Student: The target is a bacterial 4'-phosphopantetheinyl transferase: MTVLPSGGPPSAGSSSRTALPLLIGPTMPDPGDPAWSAWLTDAERAYAAGRRRAAEHLAARRLAKLAALRALDWPGEPPWSDLAVERPGGGRPVLRLGGGLADWCAGQGLGAPGISLTHAAGHAAALAWLAPGEQR

The starting minibinder is: MFIVLVIEPRRGGSPRSAERARRLAERYVRRFARLSPDDPEFRRVRREFLERFDEDPDHVVRVERV

Computed backbone of the complex, before any changes:
């Protein structure tokens, strides 16, 4: 009998699938720093560039992605290009998954994690939680 | 440098309990975002957060640092 440790698909009995990682961090580096392109999409960077306190918007999105990956218990290097924070209709931010990450989640019965993010006073914070995939 | 707080269910958490924990955590996201980690108020808010979840029979908070 073999018990899988963690990171398995959501099924009966697993406690890790309801974890709620909350991340808090500084709004760094500066908005013009090229490092942001490694973590965020062009659309996310363009959105932040149009805002006052752009670094706060950038940091919040990076934290949201990290929180989501922590909720998924992702085992490897973050697949940054497979994650995008969007605001459909200009509303509440949501996470979109792409590429291999989307396939990995679907294979486990998971959809894109829910996210909540906030920023103020030179800091940002994000919370993430697992969501079931489309199944009917 | 990140501060990481992970709210984990104790055995057998319910959907209602998980939703309650999420709503509480979202309130603290807003409070933490306003504070430098070096501010004494940050430490007080973090202690309050941990105490609130320590009283929750369905959850525990684990502190991780980056």
């Amino acid at each position: 009998m073999t018990v899988l440790p963690s990171g398995g698909p959501p099924s009966a009995g697993s406690s890790s699938r309801t974890a709620l990682p909350l991340l808090i961090g500084p709004t760094m580096p500066d908005p013009g720093d090229p490092a942001w392109s490694a973590w965020l999409t062009d659309a996310e960077r363009a959105y932040a560039a149009g805002r006052r306190r752009a670094a706060e918007h950038l940091a919040a999105r990076r934290l949201a992605k990290l929180a989501a990956l922590r909720a998924l218990d992702w085992p490897g290097e973050p697949p940054w290009s497979d994650l995008a924070v969007e605001r459909p209709g200009g509303g509440r931010p949501v996470l979109r998954l792409g590429g291999g990450l989307a396939d990995w989640c679907a294979g486990q019965g998971l959809g894109a994690p829910g996210i909540s993010l906030t920023h103020a006073a030179g800091h940002a914070a994000a919370l993430a939680w697992l969501a079931p995939g489309e199944q009917r | 440098m990140f501060i990481v707080l992970v709210i984990e269910p104790r055995r057998g958490g319910s959907p209602r309990s998980a939703e309650r924990a999420r709503r509480l955590a979202e309130r603290y996201v807003r409070r933490f975002a306003r504070l430098s980690p070096d501010d004494p108020e940050f430490r007080r808010v973090r202690r309050e957060f941990l105490e609130r979840f320590d009283e929750d029979p369905d959850h525990v908070v684990r502190v991780e640092r980056v």

Tutor: All structures and binding effects here come from computational prediction, not from laboratory measurement.

Student: What does A25W do to the binder?

Tutor: It is predicted to weaken binding. The binder's helical Ala25 rests against target Leu127, and with tryptophan there the complex cannot be modelled reliably. The large ring probably lacks room.

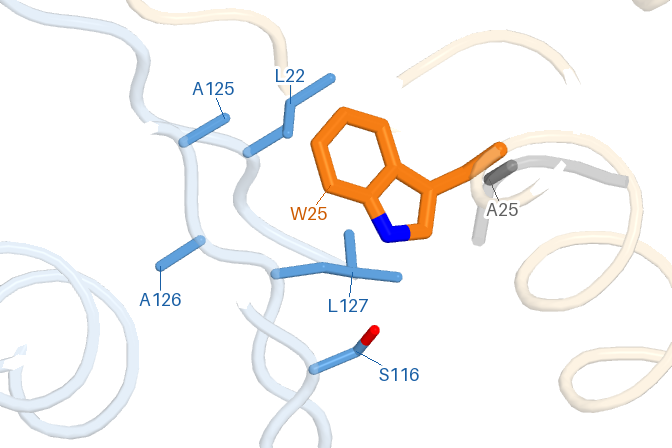
A25W near target Leu22, Ser116 and Leu127, with the old side chain gray, the new one orange and target residues blue. In every panel, a dashed line is a polar contact in that particular model; the text follows the consensus of the predictions, so the two can differ.

Student: And I7F, in the binder's first strand?

Tutor: A large predicted loss. Ile7 makes a backbone hydrogen bond with target Leu20 and also lies against it. Phenylalanine leaves the binding mode uncertain, so being hydrophobic is apparently not enough here.

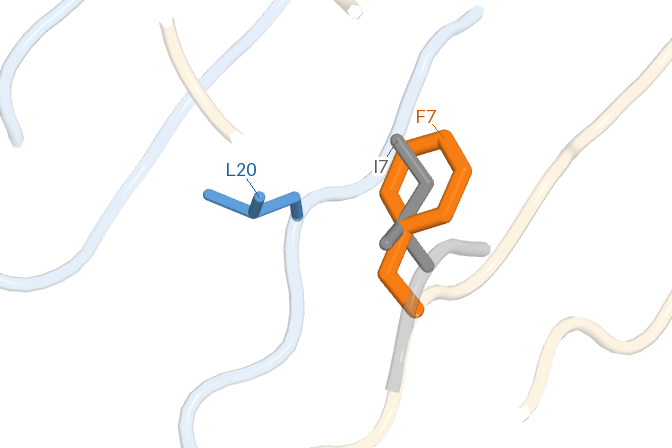
I7F beside target Leu20.

Student: How does L35S+R62W fare?

Tutor: It underperforms in silico. Binder Leu35 only grazes target His123, while binder Arg62 sits near the like-charged target Arg70. Removing that repulsion might seem helpful, but the variant has no dependable placement, and neither mutation can be blamed individually.

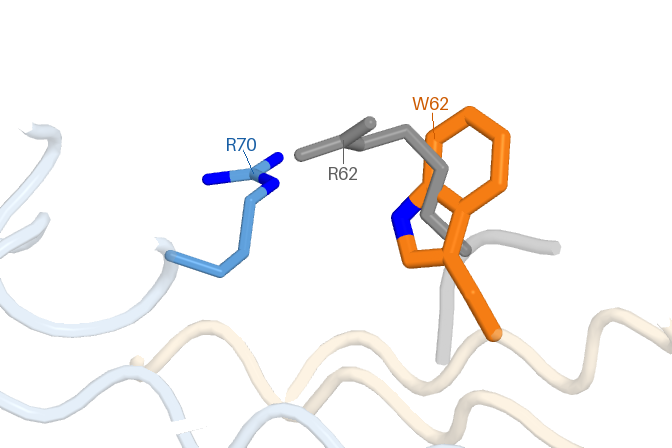
R62W and target Arg70, with the variant overlaid on the earlier design's pose.

Student: What about P37F?

Tutor: Predicted binding is essentially unchanged. Pro37, in a binder loop, touches target His123. Phenylalanine keeps that contact and adds a backbone hydrogen bond to it, but binder Phe32 loses target Leu22. These changes may cancel, and we keep the starting design as the template.

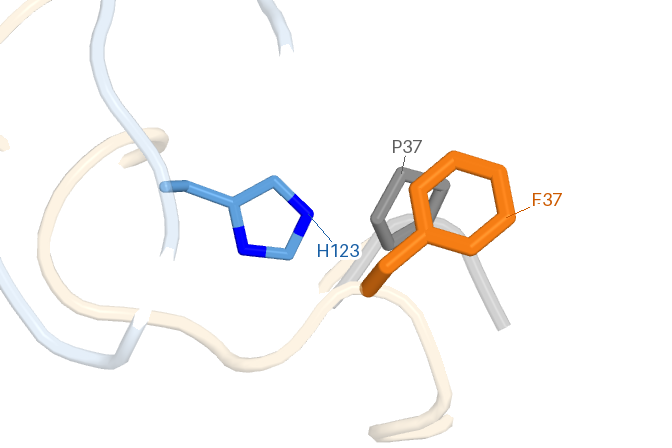
P37F beside target His123.

Student: The next round is V6Y+R22G+A33N+F42M.

Tutor: That is expected to reduce affinity sharply, and no trustworthy complex emerges. In the template, Val6 is peripheral, but Arg22 leans on target Trp129, Ala33 on target Thr118 and His119, and Phe42 on target Ile24. Several contacts are at stake together, and glycine can also destabilize a helix, so the cause stays open.

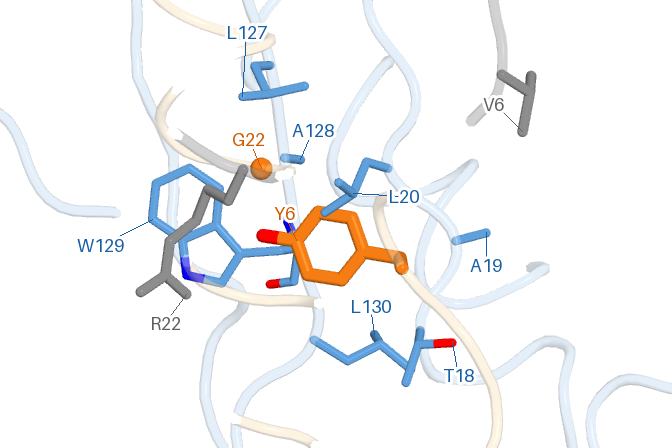
V6Y and R22G overlaid on the earlier design's pose, near target Ala19, Leu20 and Trp129.

Student: What happens with A25K?

Tutor: It is far inferior by the score, with no reliable placement. A long, charged side chain replaces the methyl group facing target Leu127. Since tryptophan also loses here, the simplest inference is that the binder's helix needs a small residue at this spot.

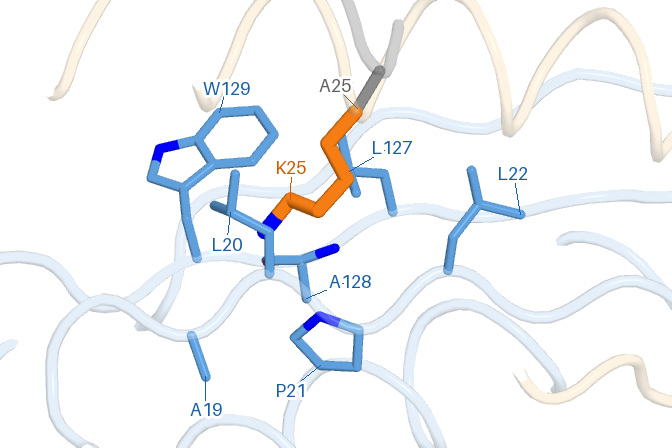
A25K overlaid on the earlier design's pose, near target Leu20, Leu22 and Leu127.

Student: And M1Q, at the binder's N-terminus?

Tutor: A predicted gain, so it becomes the template. Methionine and glutamine both merely skim target Ile24, Gly25 and Pro26. Elsewhere, binder Val6 settles against target Arg70, but the contacts at position 1 do not explain the improvement.

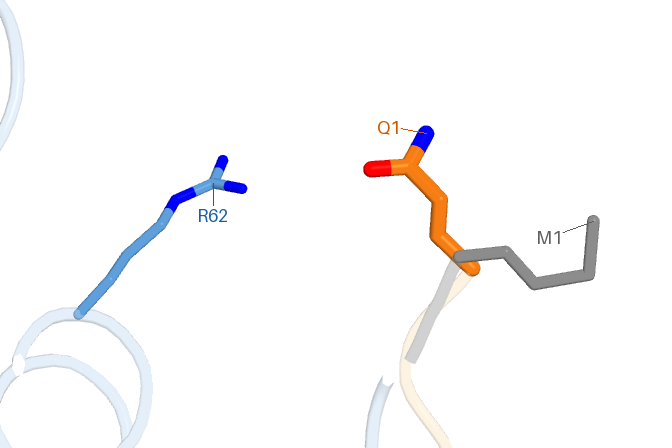
M1Q with target Arg62.

Student: Where does L5Y+E8H+P9L+A18P lead?

Tutor: To a steep predicted loss, with the binder's position left unresolved. In the template, Leu5 pairs its backbone with target Leu22 and Pro9 touches target Thr18, while Glu8 and Ala18 make only glancing contact. Tyrosine might crowd the strand pairing, or proline might distort the helix, but this round cannot separate them.

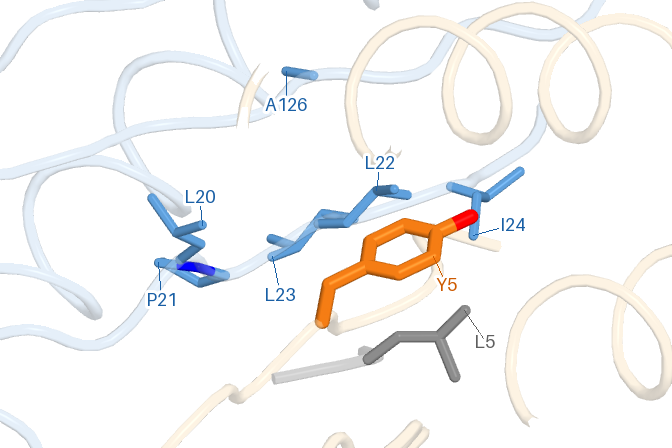
L5Y overlaid on the earlier design's pose, near target Leu22, Leu23 and Ile24.

Student: What about L5K alone?

Tutor: It is predicted to weaken binding greatly, and the model finds no convincing arrangement. Lysine could in principle make the same backbone hydrogen bond to target Leu22, so the side chain is the likely problem. A charge probably suits this nonpolar patch poorly.

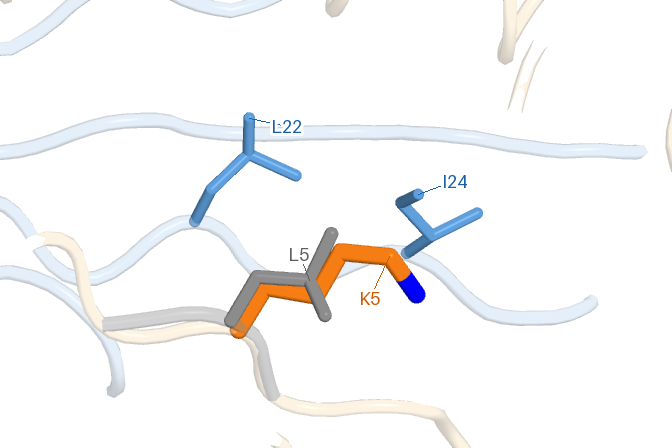
L5K near target Leu22 and Ile24.

Student: How does F32Y compare with the template?

Tutor: It underperforms badly in silico. Either ring lies against target Leu22 and Ile24. Binder Phe2 trades target Arg62 for Leu23, binder Leu35 gains a backbone hydrogen bond to target His123, and binder Val6 loses target Arg70. Those shifts hardly explain so large a drop, though burying a hydroxyl among hydrophobic groups may be costly.

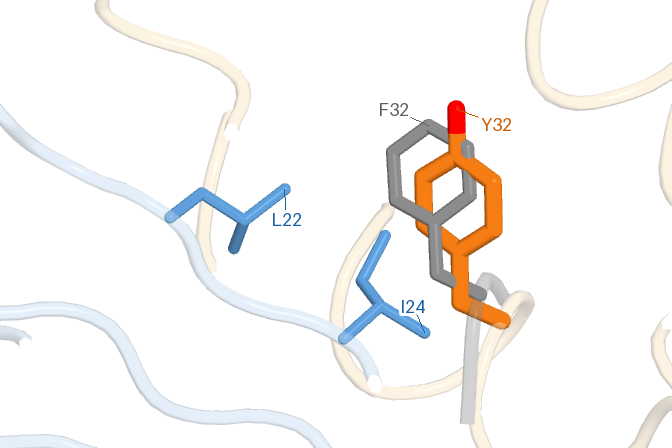
F32Y against target Leu22 and Ile24.

Student: And I7M?

Tutor: Expected affinity falls substantially. Methionine retains both the hydrogen bond and the packing with target Leu20, yet binder Ile3 loses its packing with target Ile24, and binder Val6 with target Arg70. Like phenylalanine, methionine lacks isoleucine's branch next to the backbone, which may help hold the strand in shape.

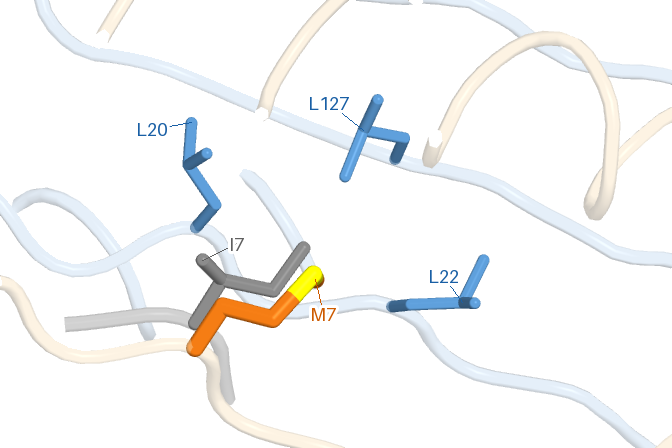
I7M near target Leu20, Leu22 and Leu127.

Student: What comes of R22N+S36A?

Tutor: The pair is much inferior by the score, and its docking is uncertain. Binder Arg22 reaches target Trp129, whereas binder Ser36 just brushes target His123. Short asparagine may be unable to cover the tryptophan ring, although the two mutations are not isolated.

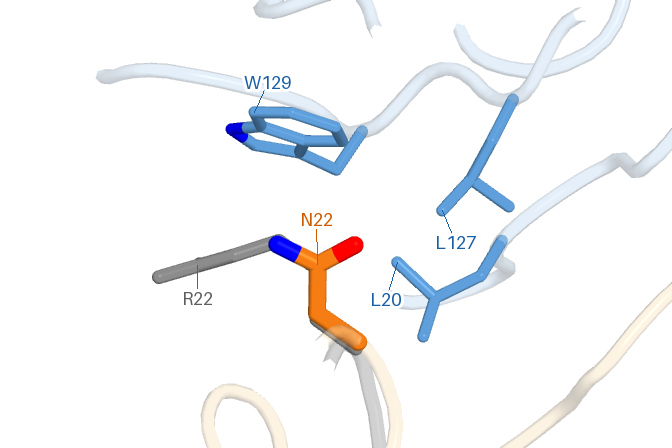
R22N near target Leu20, Leu127 and Trp129.

Student: And G13V+V29M?

Tutor: This is predicted to strengthen binding, and both mutations enter the template. Binder position 13 has no persistent target contact before or after. In the helix, Val29 touches target Leu22, Thr118 and Ala125. Met29 keeps those and extends to Ser116, Leu117, Ala126 and Leu127. Binder Phe2 also swaps target Arg62 for Leu23, and Leu5 takes over from Phe49 against target Leu22. Flexible methionine spreading over the target's sheet is a plausible explanation, but Val13 may contribute.

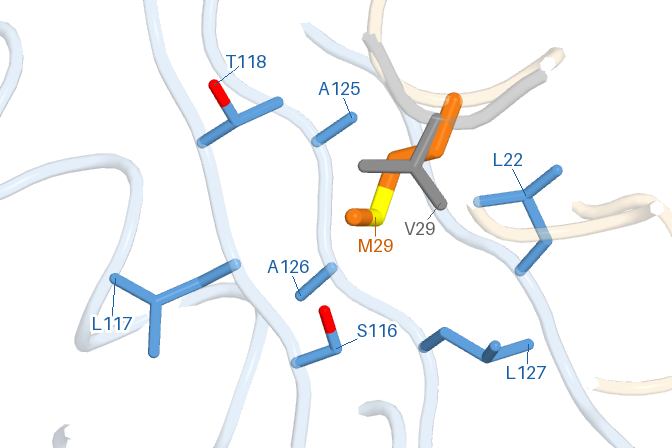
V29M among target Leu22, Ser116, Thr118, Ala125 and Leu127.

Student: What does V6Q do?

Tutor: It outperforms the template in silico and is carried forward. Val6 by now only lightly contacts target Ala19, Leu20, Pro21 and Arg70. Gln6 rests properly on Ala19, and binder Val4 picks up target Arg70. A longer polar side chain may suit this apparently more exposed position.

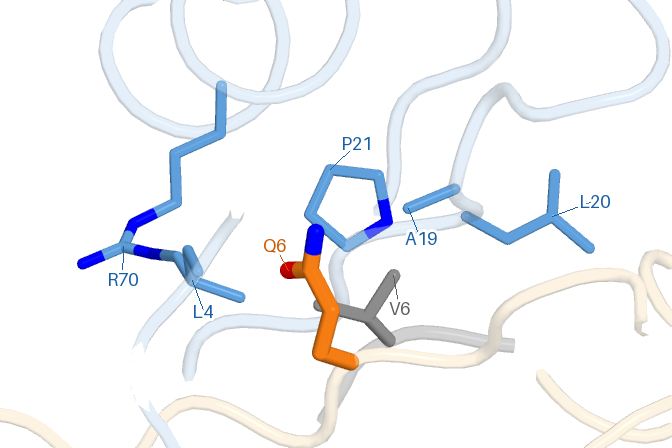
V6Q near target Ala19, Pro21 and Arg70.

Student: How about I7V?

Tutor: The prediction is about level, so Ile7 stays. Valine preserves both interactions with target Leu20. Binder Arg22 gains target Leu20 and binder Glu26 gains target Leu127, while binder Ala33 loses target His119. Valine shares isoleucine's branching, which supports the idea that shape matters here.

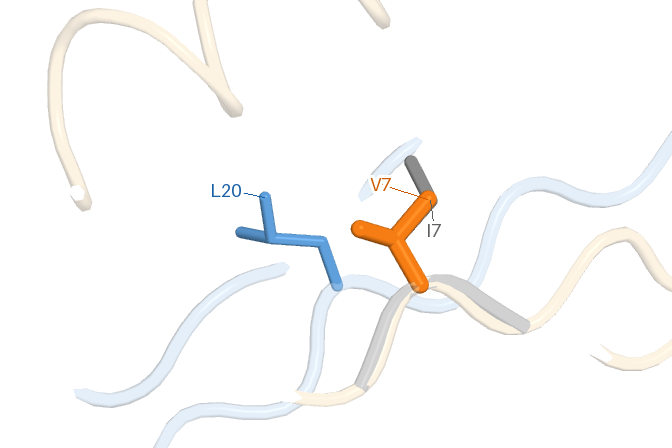
I7V beside target Leu20.

Student: And R22W?

Tutor: No appreciable change in expected affinity, and the template keeps Arg22. Tryptophan maintains the contact with target Trp129 and adds target Gly8, Pro9 and Leu20, while binder Ala33 loses target His119. Extra contacts do not guarantee a gain. Both long side chains reach Trp129, which the glycine and asparagine in the losing variants presumably cannot.

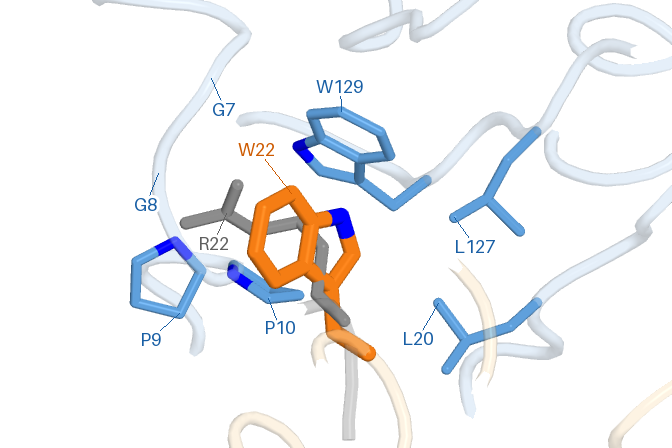
R22W near target Gly8, Pro9, Leu20 and Trp129.

Student: What is the result of I3V+G12D+A18Y+S36D?

Tutor: The combination is expected to enhance affinity and becomes the template. Val3 keeps the backbone hydrogen bond to target Ile24. Gly12 scarcely meets target Ser16, whereas Asp12 contacts target Ser15 and forms a salt bridge with target Arg17. Ala18 only skirts target Leu20, but Tyr18 nestles against target Thr18, Leu20 and Trp129 and hydrogen bonds to the backbone of target Ala19 and Leu130. Asp36 makes firmer contact with target His123 than serine does. Binder Arg22 also gains target Leu20, and binder Ala33 loses target His119. The tyrosine and salt bridge look useful, but no mutation can be credited alone.

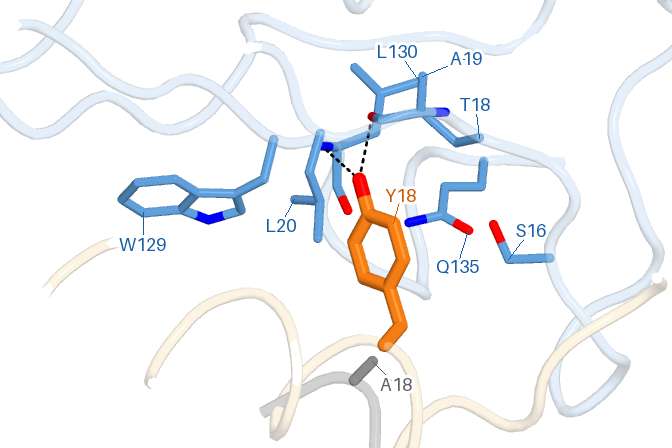
A18Y among target Thr18, Ala19, Leu20, Trp129 and Leu130.

Student: Which design is best overall?

Tutor: The one carrying M1Q+I3V+V6Q+G12D+G13V+A18Y+V29M+S36D. It far outperforms the starting design in silico, and its interface is predicted with confidence: QFVVLQIEPRRDVSPRSYERARRLAERYMRRFARLDPDDPEFRRVRREFLERFDEDPDHVVRVERV

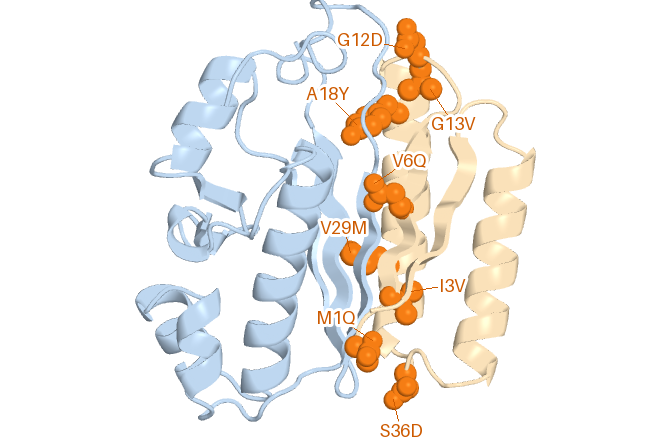
The whole final complex, with the target pale blue, the binder pale orange and side chains that differ from the start as orange spheres.

Student: So what does this target want from a binder?

Tutor: The predictions favor a strand whose positions 3, 5 and 7 pair with the backbone of target Ile24, Leu22 and Leu20. They prefer nonpolar leucine at 5, glutamine at 6, and branched isoleucine or valine at 7. Beside that strand, a helix covers the target's sheet, with small alanine at 25, phenylalanine at 32 and a long side chain at 22 reaching target Trp129. Methionine at 29, tyrosine at 18 and aspartate at 12, facing target Arg17, belong to favored combinations, though their separate contributions are unknown.

The predictions argue against bulk at 25, lysine at 5, phenylalanine or methionine at 7, tyrosine at 32 and, less certainly, short residues at 22.